# Changes to a minibinder against an ASCH domain-containing protein

Target, an ASCH domain-containing protein: MTSESTPPADFASLPWAEFGFPGPLRDQLVGAILDGSKTSTTGLVVDYEHEGEALPEAGDRLVVVDSDERPVVVIEVTGVRVVPLADVDLAHVVDEGEGDTSVAEWRAGHERFWHGEEVRRALEDPGFTVDDTTQVVLERFRLIADLRLDDRSDANTP

Starting binder: SLHARDVRIMKALLRYLLRELLEREPEVRGLSARDAARVFMAYVREQTENEYERGLPLSYAVRVYREFMEEEAR

This is the structural model for those sequences.
């Protein structure tokens, strides 16, 4: 049987995908990616605008790193939607892999974070709030290489 | 809790807090990266109740500090 897990020719040149800060949150999110329960993620359009960064696009490939900043998998973005917060669907929420079982539960948790002092400082907007019309970026992705089974994850040379 | 693959907004907070620290305590710039990162971690703990930010590893704080200083130097 031929290998279907051959890494991309030069995964060391791919940008990193960092899920949460290193520690328990990253371990949870990366673990969910590795076991297949996390295949989606959510961002704010205003965050991309504030940082001057382009939105993700289908076909983008990234190296997911663990809490020790070691490459563990290569993911490929399979779809990107920009929708109002009111339009976030249950399938996306479940596929975030965080255990939310309803959109309302998911939204309450995200609003608690988005309305926190941390986000308001980061956006330099002390009155920042989200509502039904707030534009969110919904990404879907799939695993295309498992780097844990390959010595090349330790040899990050071009 | 944070649900984004992209930790972008939380890193923006860390850069904001680091800039604020360096403005208030300019002598931090004269410390080693490791010592500066320890001062930075203490500052973050004063400024946030978020358990993930309060629990950042020193190695990550050193990386954030070094990246910030490199960006300023250009």
């Amino acid at each position: 049987m031929t290998s279907e897990s051959t890494p991309p020719a030069d995964f060391a040149s791919l940008p990193w995908a960092e899920f949460g800060f290193p520690g328990p949150l990253r371990d949870q999110l990366v673990g969910a990616i590795l076991d297949g329960s996390k295949t989606s993620t959510t961002g704010l359009v205003v965050d991309y605008e504030h940082e001057g960064e382009a939105l993700p696009e289908a076909g983008d490939r990234l190296v997911v790193v663990d809490s020790d900043e070691r490459p563990v998998v290569v993911i490929e973005v399979t779809g990107v939607r920009v929708v109002p917060l009111a339009d976030v669907d249950l399938a996306h929420v479940v596929d975030e892999g965080e255990g939310d079982t309803s959109v309302a539960e998911w939204r309450a948790g995200h609003e608690r974070f988005w309305h926190g002092e941390e986000v308001r400082r980061a956006l330099e907007d002390p009155g920042f709030t989200v509502d039904d019309t707030t534009q969110v970026v919904l990404e879907r992705f799939r695993l295309i290489a498992d780097l844990r089974l390959d010595d090349r994850s330790d040899a990050n040379t071009p | 809790s944070l649900h984004a693959r992209d930790v972008r907004i939380m890193k923006a907070l860390l850069r904001y807090l680091l800039r604020e620290l360096l403005e208030r305590e300019p002598e931090v710039r004269g410390l080693s990266a490791r010592d500066a990162a320890r001062v930075f971690m203490a500052y973050v703990r004063e400024q946030t109740e978020n358990e993930y930010e309060r629990g950042l590893p020193l190695s990550y704080a050193v990386r954030v500090y070094r990246e910030f200083m490199e960006e300023e130097a250009r």

All structures here are computer models, and all binding effects are predicted from them rather than measured.

## Gln47Asp and Arg63Asn

Binder Gln47 grazes target Arg121, while binder Arg63 forms salt bridges with target Glu18 and Glu69. Where does a candidate with Asp47 and Asn63 land relative to the starting design?

Result: On par in predicted binding, so the start remains the running best. Asp47 still grazes Arg121, and Asn63 loses both bridges, which suggests they are dispensable here.

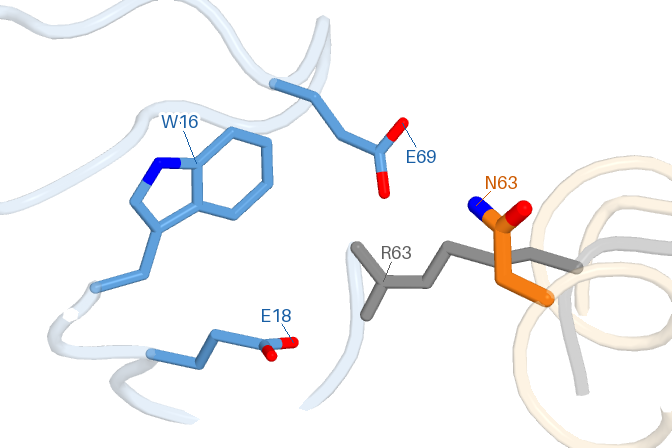
Arg63Asn near target Trp16, Glu18 and Glu69, with the old side chain gray, the new one orange and target residues blue. Throughout, dashed lines are the polar contacts of just the one model drawn; the text counts only contacts that most of the models share.

## His3Phe and Leu13Tyr

Binder His3 rests against target His110, and binder Leu13 against target Glu118. Is binding lost with His3Phe and Leu13Tyr?

Result: No, a large gain is predicted, and this becomes the running best. Phe3 meets target Phe113, while Tyr13 spans target Glu118 and Arg121. The larger rings may cover more surface, but neither change can be credited alone.

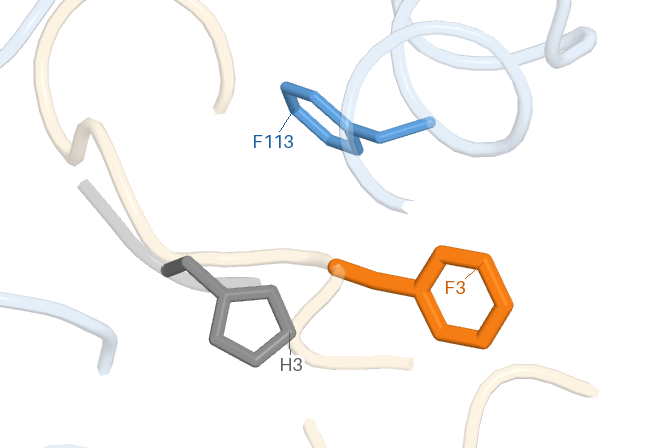
His3Phe beside target Phe113, with the old binder laid onto the new pose.

## Thr48Ile

Thr48, in a binder loop, lightly touches target Glu118. Is Thr48Ile affinity-enhancing, affinity-reducing or neutral?

Result: Affinity-reducing in the model, so Thr48 stays. Ile48 contacts target Phe21, but binder Glu53 loses that ring and binder Tyr52 leaves target Leu25. The bulkier side chain may unsettle its neighbours.

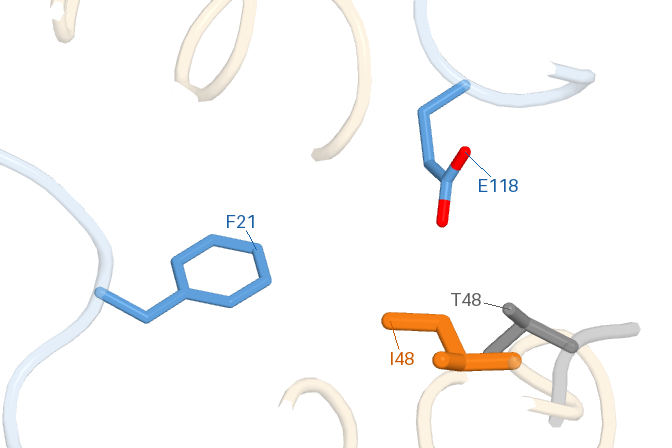
Thr48Ile with target Phe21 and Glu118.

## Phe3His and Tyr16Val

Binder Phe3 lies against target Phe113, and Tyr16, in the binder's first helix, against target Arg121. Where does a candidate with His3 and Val16 land relative to the running best?

Result: Above it in predicted binding, and both changes carry forward. His3 only skims target Leu25, Gln28 and Glu98, as Val16 does target Arg121 and Ala122. These lighter contacts do not explain the gain.

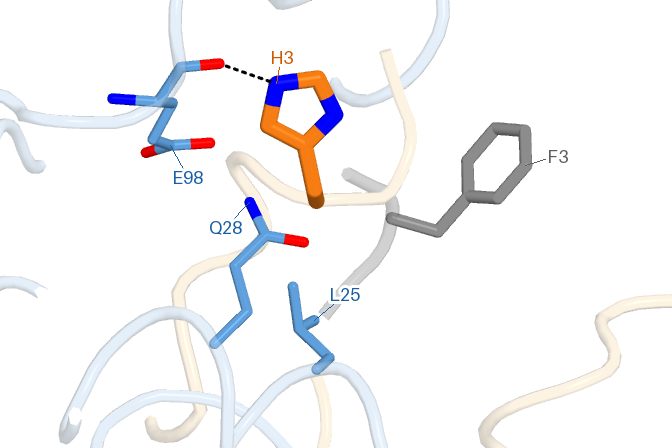
Phe3His near target Leu25, Gln28 and Glu98, with the old binder overlaid on the new pose.

## Ser1Pro and Glu53Pro

Binder Ser1 has no stable partner. Binder Glu53, in the fourth helix, touches target Phe21 and the like-charged Glu118. Is binding lost with proline at both positions?

Result: No, it is predicted to be preserved, and the running best stands. Pro1 grazes target Glu98, and Pro53 grazes Glu118. Relief from charge repulsion may be offset by the lost Phe21 contact.

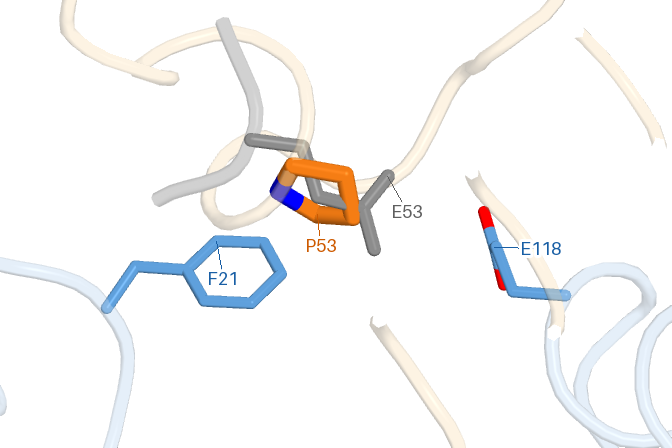
Glu53Pro with target Phe21 and Glu118.

## Tyr60Asn

Tyr60, in the binder's fifth helix, covers target loop residues Phe21 and Pro22. Does Tyr60Asn enhance affinity, reduce it or leave it unchanged?

Result: It reduces predicted affinity and is set aside. Asn60 keeps Pro22 but loses Phe21, probably because a small amide cannot replace a broad aromatic face.

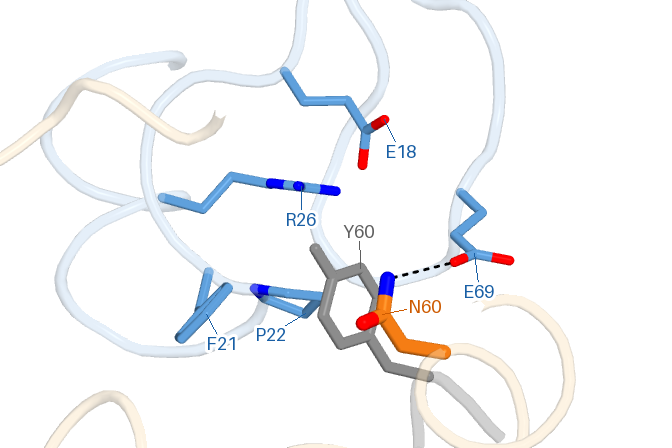
Tyr60Asn among target Glu18, Phe21, Pro22, Arg26 and Glu69.

## Pro57Ile

Binder loop residue Pro57 sits against target Pro22. Where does Pro57Ile land relative to the running best?

Result: Below it in predicted binding, so Pro57 stays. Ile57 contacts target Phe21 instead, and binder Leu14 loses its hold on that ring. Proline's rigidity may help position the loop.

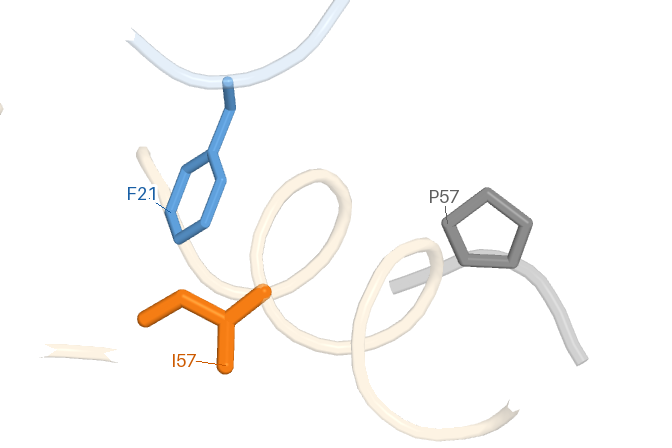
Pro57Ile beside target Phe21, with the old binder superposed on the new pose.

## Tyr13Thr and Tyr52Ala

Binder Tyr13 lies across target Glu118 and Arg121, and binder Tyr52 meets target Leu25. Is binding lost with Tyr13Thr and Tyr52Ala?

Result: Yes, modelled binding declines, so both tyrosines stay. Thr13 hydrogen-bonds to Arg121 and the Glu118 backbone, but Ala52 loses Leu25, and binder Glu20 loses its salt bridge to Arg121. The new bonds apparently cannot repay the combined losses.

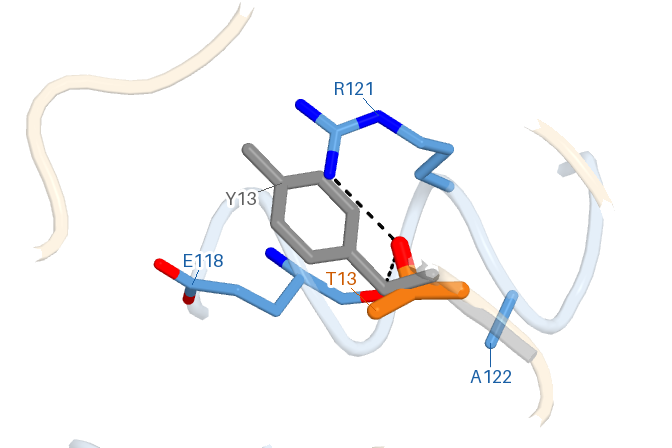
Tyr13Thr with target Glu118, Arg121 and Ala122.

## His3Phe and Tyr13Leu

Binder His3 skims target Leu25, Gln28 and Glu98, while binder Tyr13 rests on target Glu118 and Arg121. Is the candidate with Phe3 and Leu13 affinity-enhancing, affinity-reducing or neutral?

Result: Affinity-reducing by prediction, so neither change is kept. Phe3 makes only faint contacts. Leu13 keeps both partners and adds target Ala122, but binder Asn50 loses its hydrogen bond to Glu118. Since His3Phe also featured in the earlier large gain, Tyr13 looks like the helpful residue, though it is never tested alone.

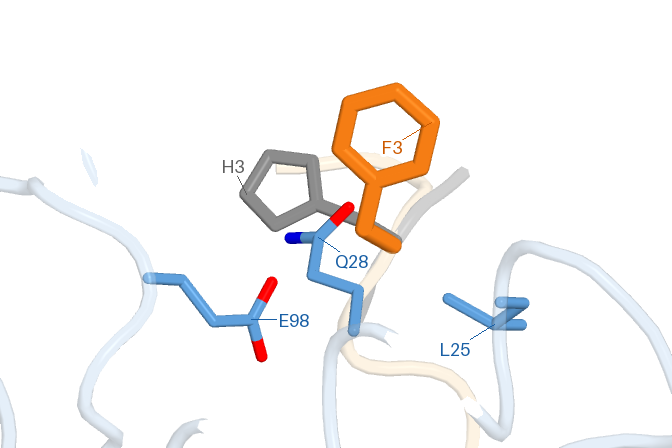
His3Phe near target Leu25, Gln28 and Glu98.

## Arg5Met

Arg5, early in the binder's first helix, leans on target Phe113. Where does Arg5Met land relative to the running best?

Result: On par in computed binding, and it is not adopted. Met5 keeps Phe113 and adds a backbone hydrogen bond with target Gly20. The positive charge seems unnecessary here.

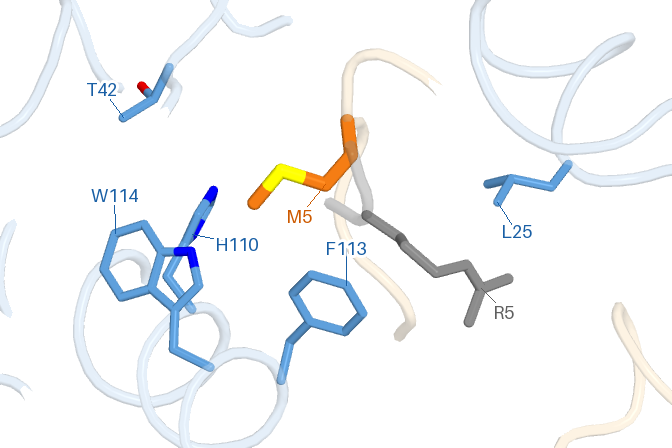
Arg5Met among target Leu25, Thr42, His110, Phe113 and Trp114.

## Thr48Glu and Leu56Tyr

In the binder's loops, Thr48 brushes target Glu118 and Leu56 presses on target Phe21. Is binding lost with Thr48Glu and Leu56Tyr?

Result: Yes, it is expected to decline, and the pair is dropped. Tyr56 retains Phe21, while Glu48 puts a negative charge near Glu118, which loses its hydrogen bond with binder Asn50. Repulsion is a plausible cause, though tyrosine's bulk may contribute.

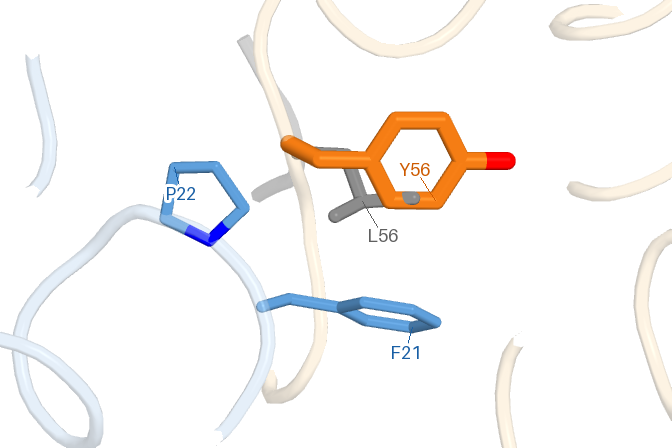
Leu56Tyr beside target Phe21 and Pro22.

## Ile9Lys

Ile9, in the binder's first helix, nestles among target Asp47, Phe113, Val119 and Leu123. Would you class Ile9Lys as affinity-enhancing, affinity-reducing or neutral?

Result: Affinity-reducing in the model, so Ile9 stays. Lys9 gains a salt bridge to Asp47 but loses Leu123, and binder Arg15 loses its bridge to target Glu51. Placing a charge in this largely hydrophobic patch probably costs more than the new bridge returns.

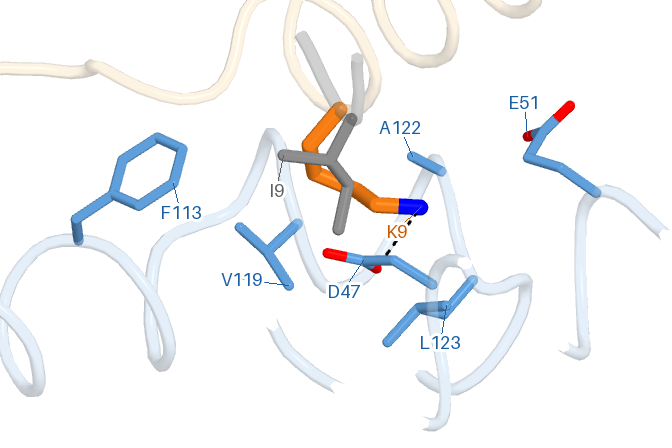
Ile9Lys among target Asp47, Glu51, Phe113, Val119, Ala122 and Leu123.

## Ile9Val and Gln47Arg

Binder Ile9 fills that same patch, and binder Gln47 just reaches target Arg121. Where does a candidate with Val9 and Arg47 land relative to the running best?

Result: On par by prediction, leaving the running best unchanged. Val9 keeps target Asp47 and Val119, while Arg47 finds no lasting partner. A smaller hydrophobic residue seems tolerable at position 9, at least in this pairing.

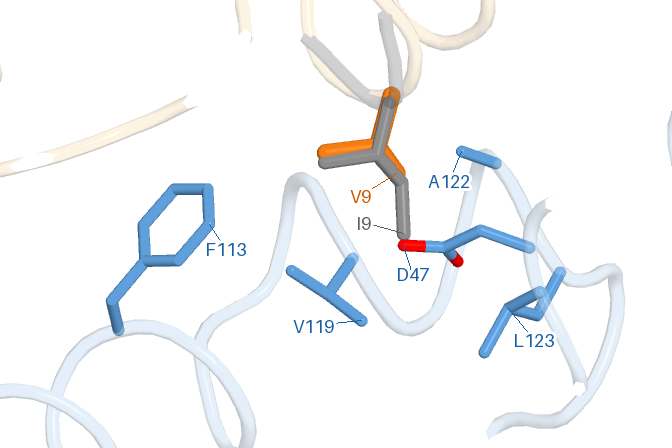
Ile9Val among target Asp47, Phe113, Val119, Ala122 and Leu123.

## Glu53Leu

Binder Glu53 contacts target Phe21 while holding its charge close to target Glu118. Is binding lost with Glu53Leu?

Result: No, predicted binding improves, giving a new running best. Leu53 keeps Phe21, and binder Met10 and Thr48 settle against target Val119 and Glu118, respectively. Proline also removes the charge here, so leucine's advantage may lie in doing so while still covering Phe21.

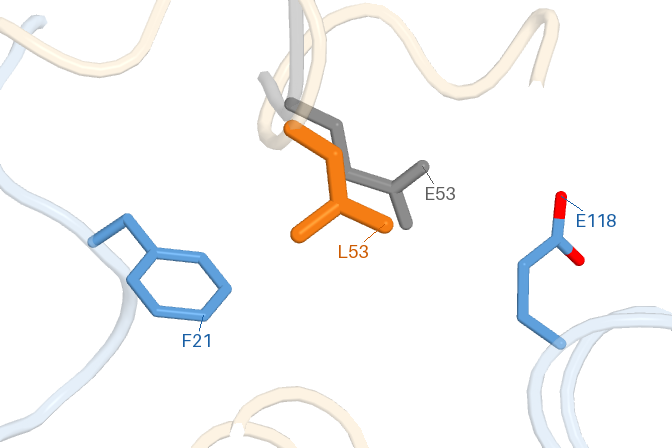
Glu53Leu with target Phe21 and Glu118.

## His3Tyr and Tyr60Arg

Binder His3 now touches target Glu98 and hydrogen-bonds to target His110. Binder Tyr60 covers target Phe21 and Pro22 and hydrogen-bonds to target Glu18. Are His3Tyr and Tyr60Arg together affinity-enhancing, affinity-reducing or neutral?

Result: Affinity-reducing, as computed, so neither is kept. Tyr3 makes only glancing contacts. Arg60 keeps Phe21 and bridges to target Glu18 and Glu69, but loses Pro22 and approaches the positive target Arg26. Either change could be responsible.

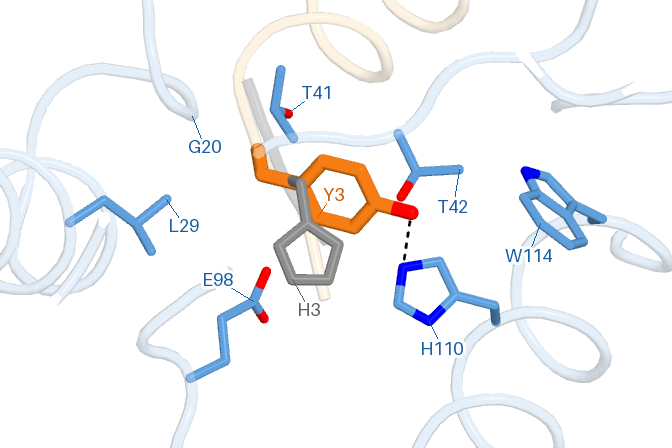
His3Tyr near target Gly20, Thr41, Thr42, Glu98 and His110.

## Arg5Gly and Arg24Glu

Binder Arg5 now lies against target Thr42 and Gly43 and forms a salt bridge with target Glu139. Binder Arg24 has no consistent target contact. Where does a candidate with Gly5 and Glu24 land relative to the running best?

Result: Above it in predicted binding, and both changes carry forward. Gly5 merely brushes target Thr41, Thr42 and Asp47, and Glu24 also lacks a partner. The contacts offer no clear reason for the gain.

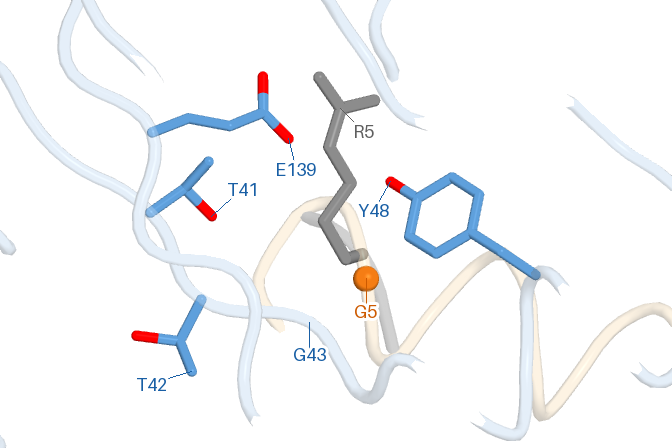
Arg5Gly among target Thr41, Thr42, Gly43, Tyr48 and Glu139.

## Val7Lys and Val16Tyr

Binder Val7 fits against target Glu18, Gly20 and Phe21, while binder Val16 grazes target Arg121. Is binding lost with Val7Lys and Val16Tyr?

Result: Yes, predicted binding declines, so both valines stay. Tyr16 reaches target Arg121 and Glu124, but Lys7 only skims target Gly20 and Thr41, and binder Leu2 loses target Phe21 and Phe113. Lost hydrophobic packing may be the cause, although neither change is isolated.

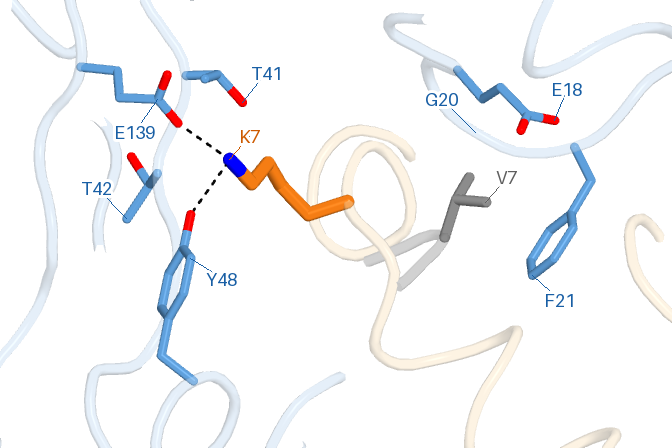
Val7Lys near target Glu18, Gly20, Phe21 and Thr41.

## The overall best design

The best design is the Arg5Gly and Arg24Glu candidate, which also carries Leu13Tyr, Tyr16Val and Glu53Leu. Its interface is modelled with confidence, and its predicted binding is far better than the start's.

Final binder: SLHAGDVRIMKAYLRVLLRELLEEEPEVRGLSARDAARVFMAYVREQTENEYLRGLPLSYAVRVYREFMEEEAR

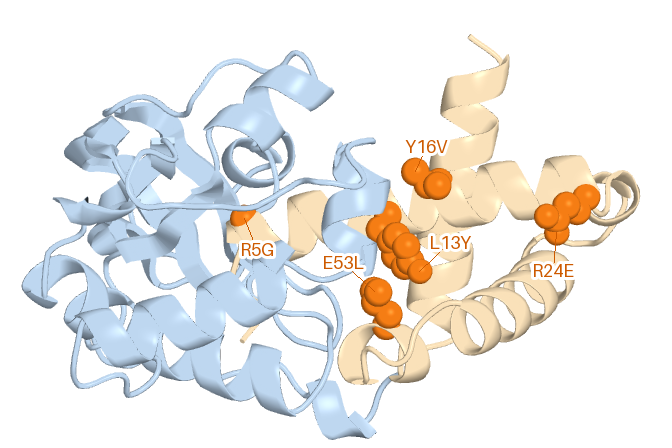
The final complex, with the target pale blue, the binder pale orange and side chains that differ from the start as orange spheres.

## What this target wants from a binder

The predictions favor hydrophobic cover over target Phe21 and Pro22, supplied by binder Leu2, Val7, Met10, Leu53, Leu56, Pro57 and Tyr60. Single changes most clearly support leucine at 53, proline at 57 and an aromatic ring at 60.

Along target residues Glu118 to Arg121, they favor a branched hydrophobic side chain at binder position 9, a small polar threonine at 48 and probably tyrosine at 13. Binder His3, Gly5, Val16 and Glu24 have support only from paired changes.

The models disfavor acidic side chains beside target Glu118, and trading hydrophobic packing for charge or polarity. Candidates that add salt bridges at binder position 9 or 60 still lose predicted affinity, so weigh each new polar contact against the packing it displaces.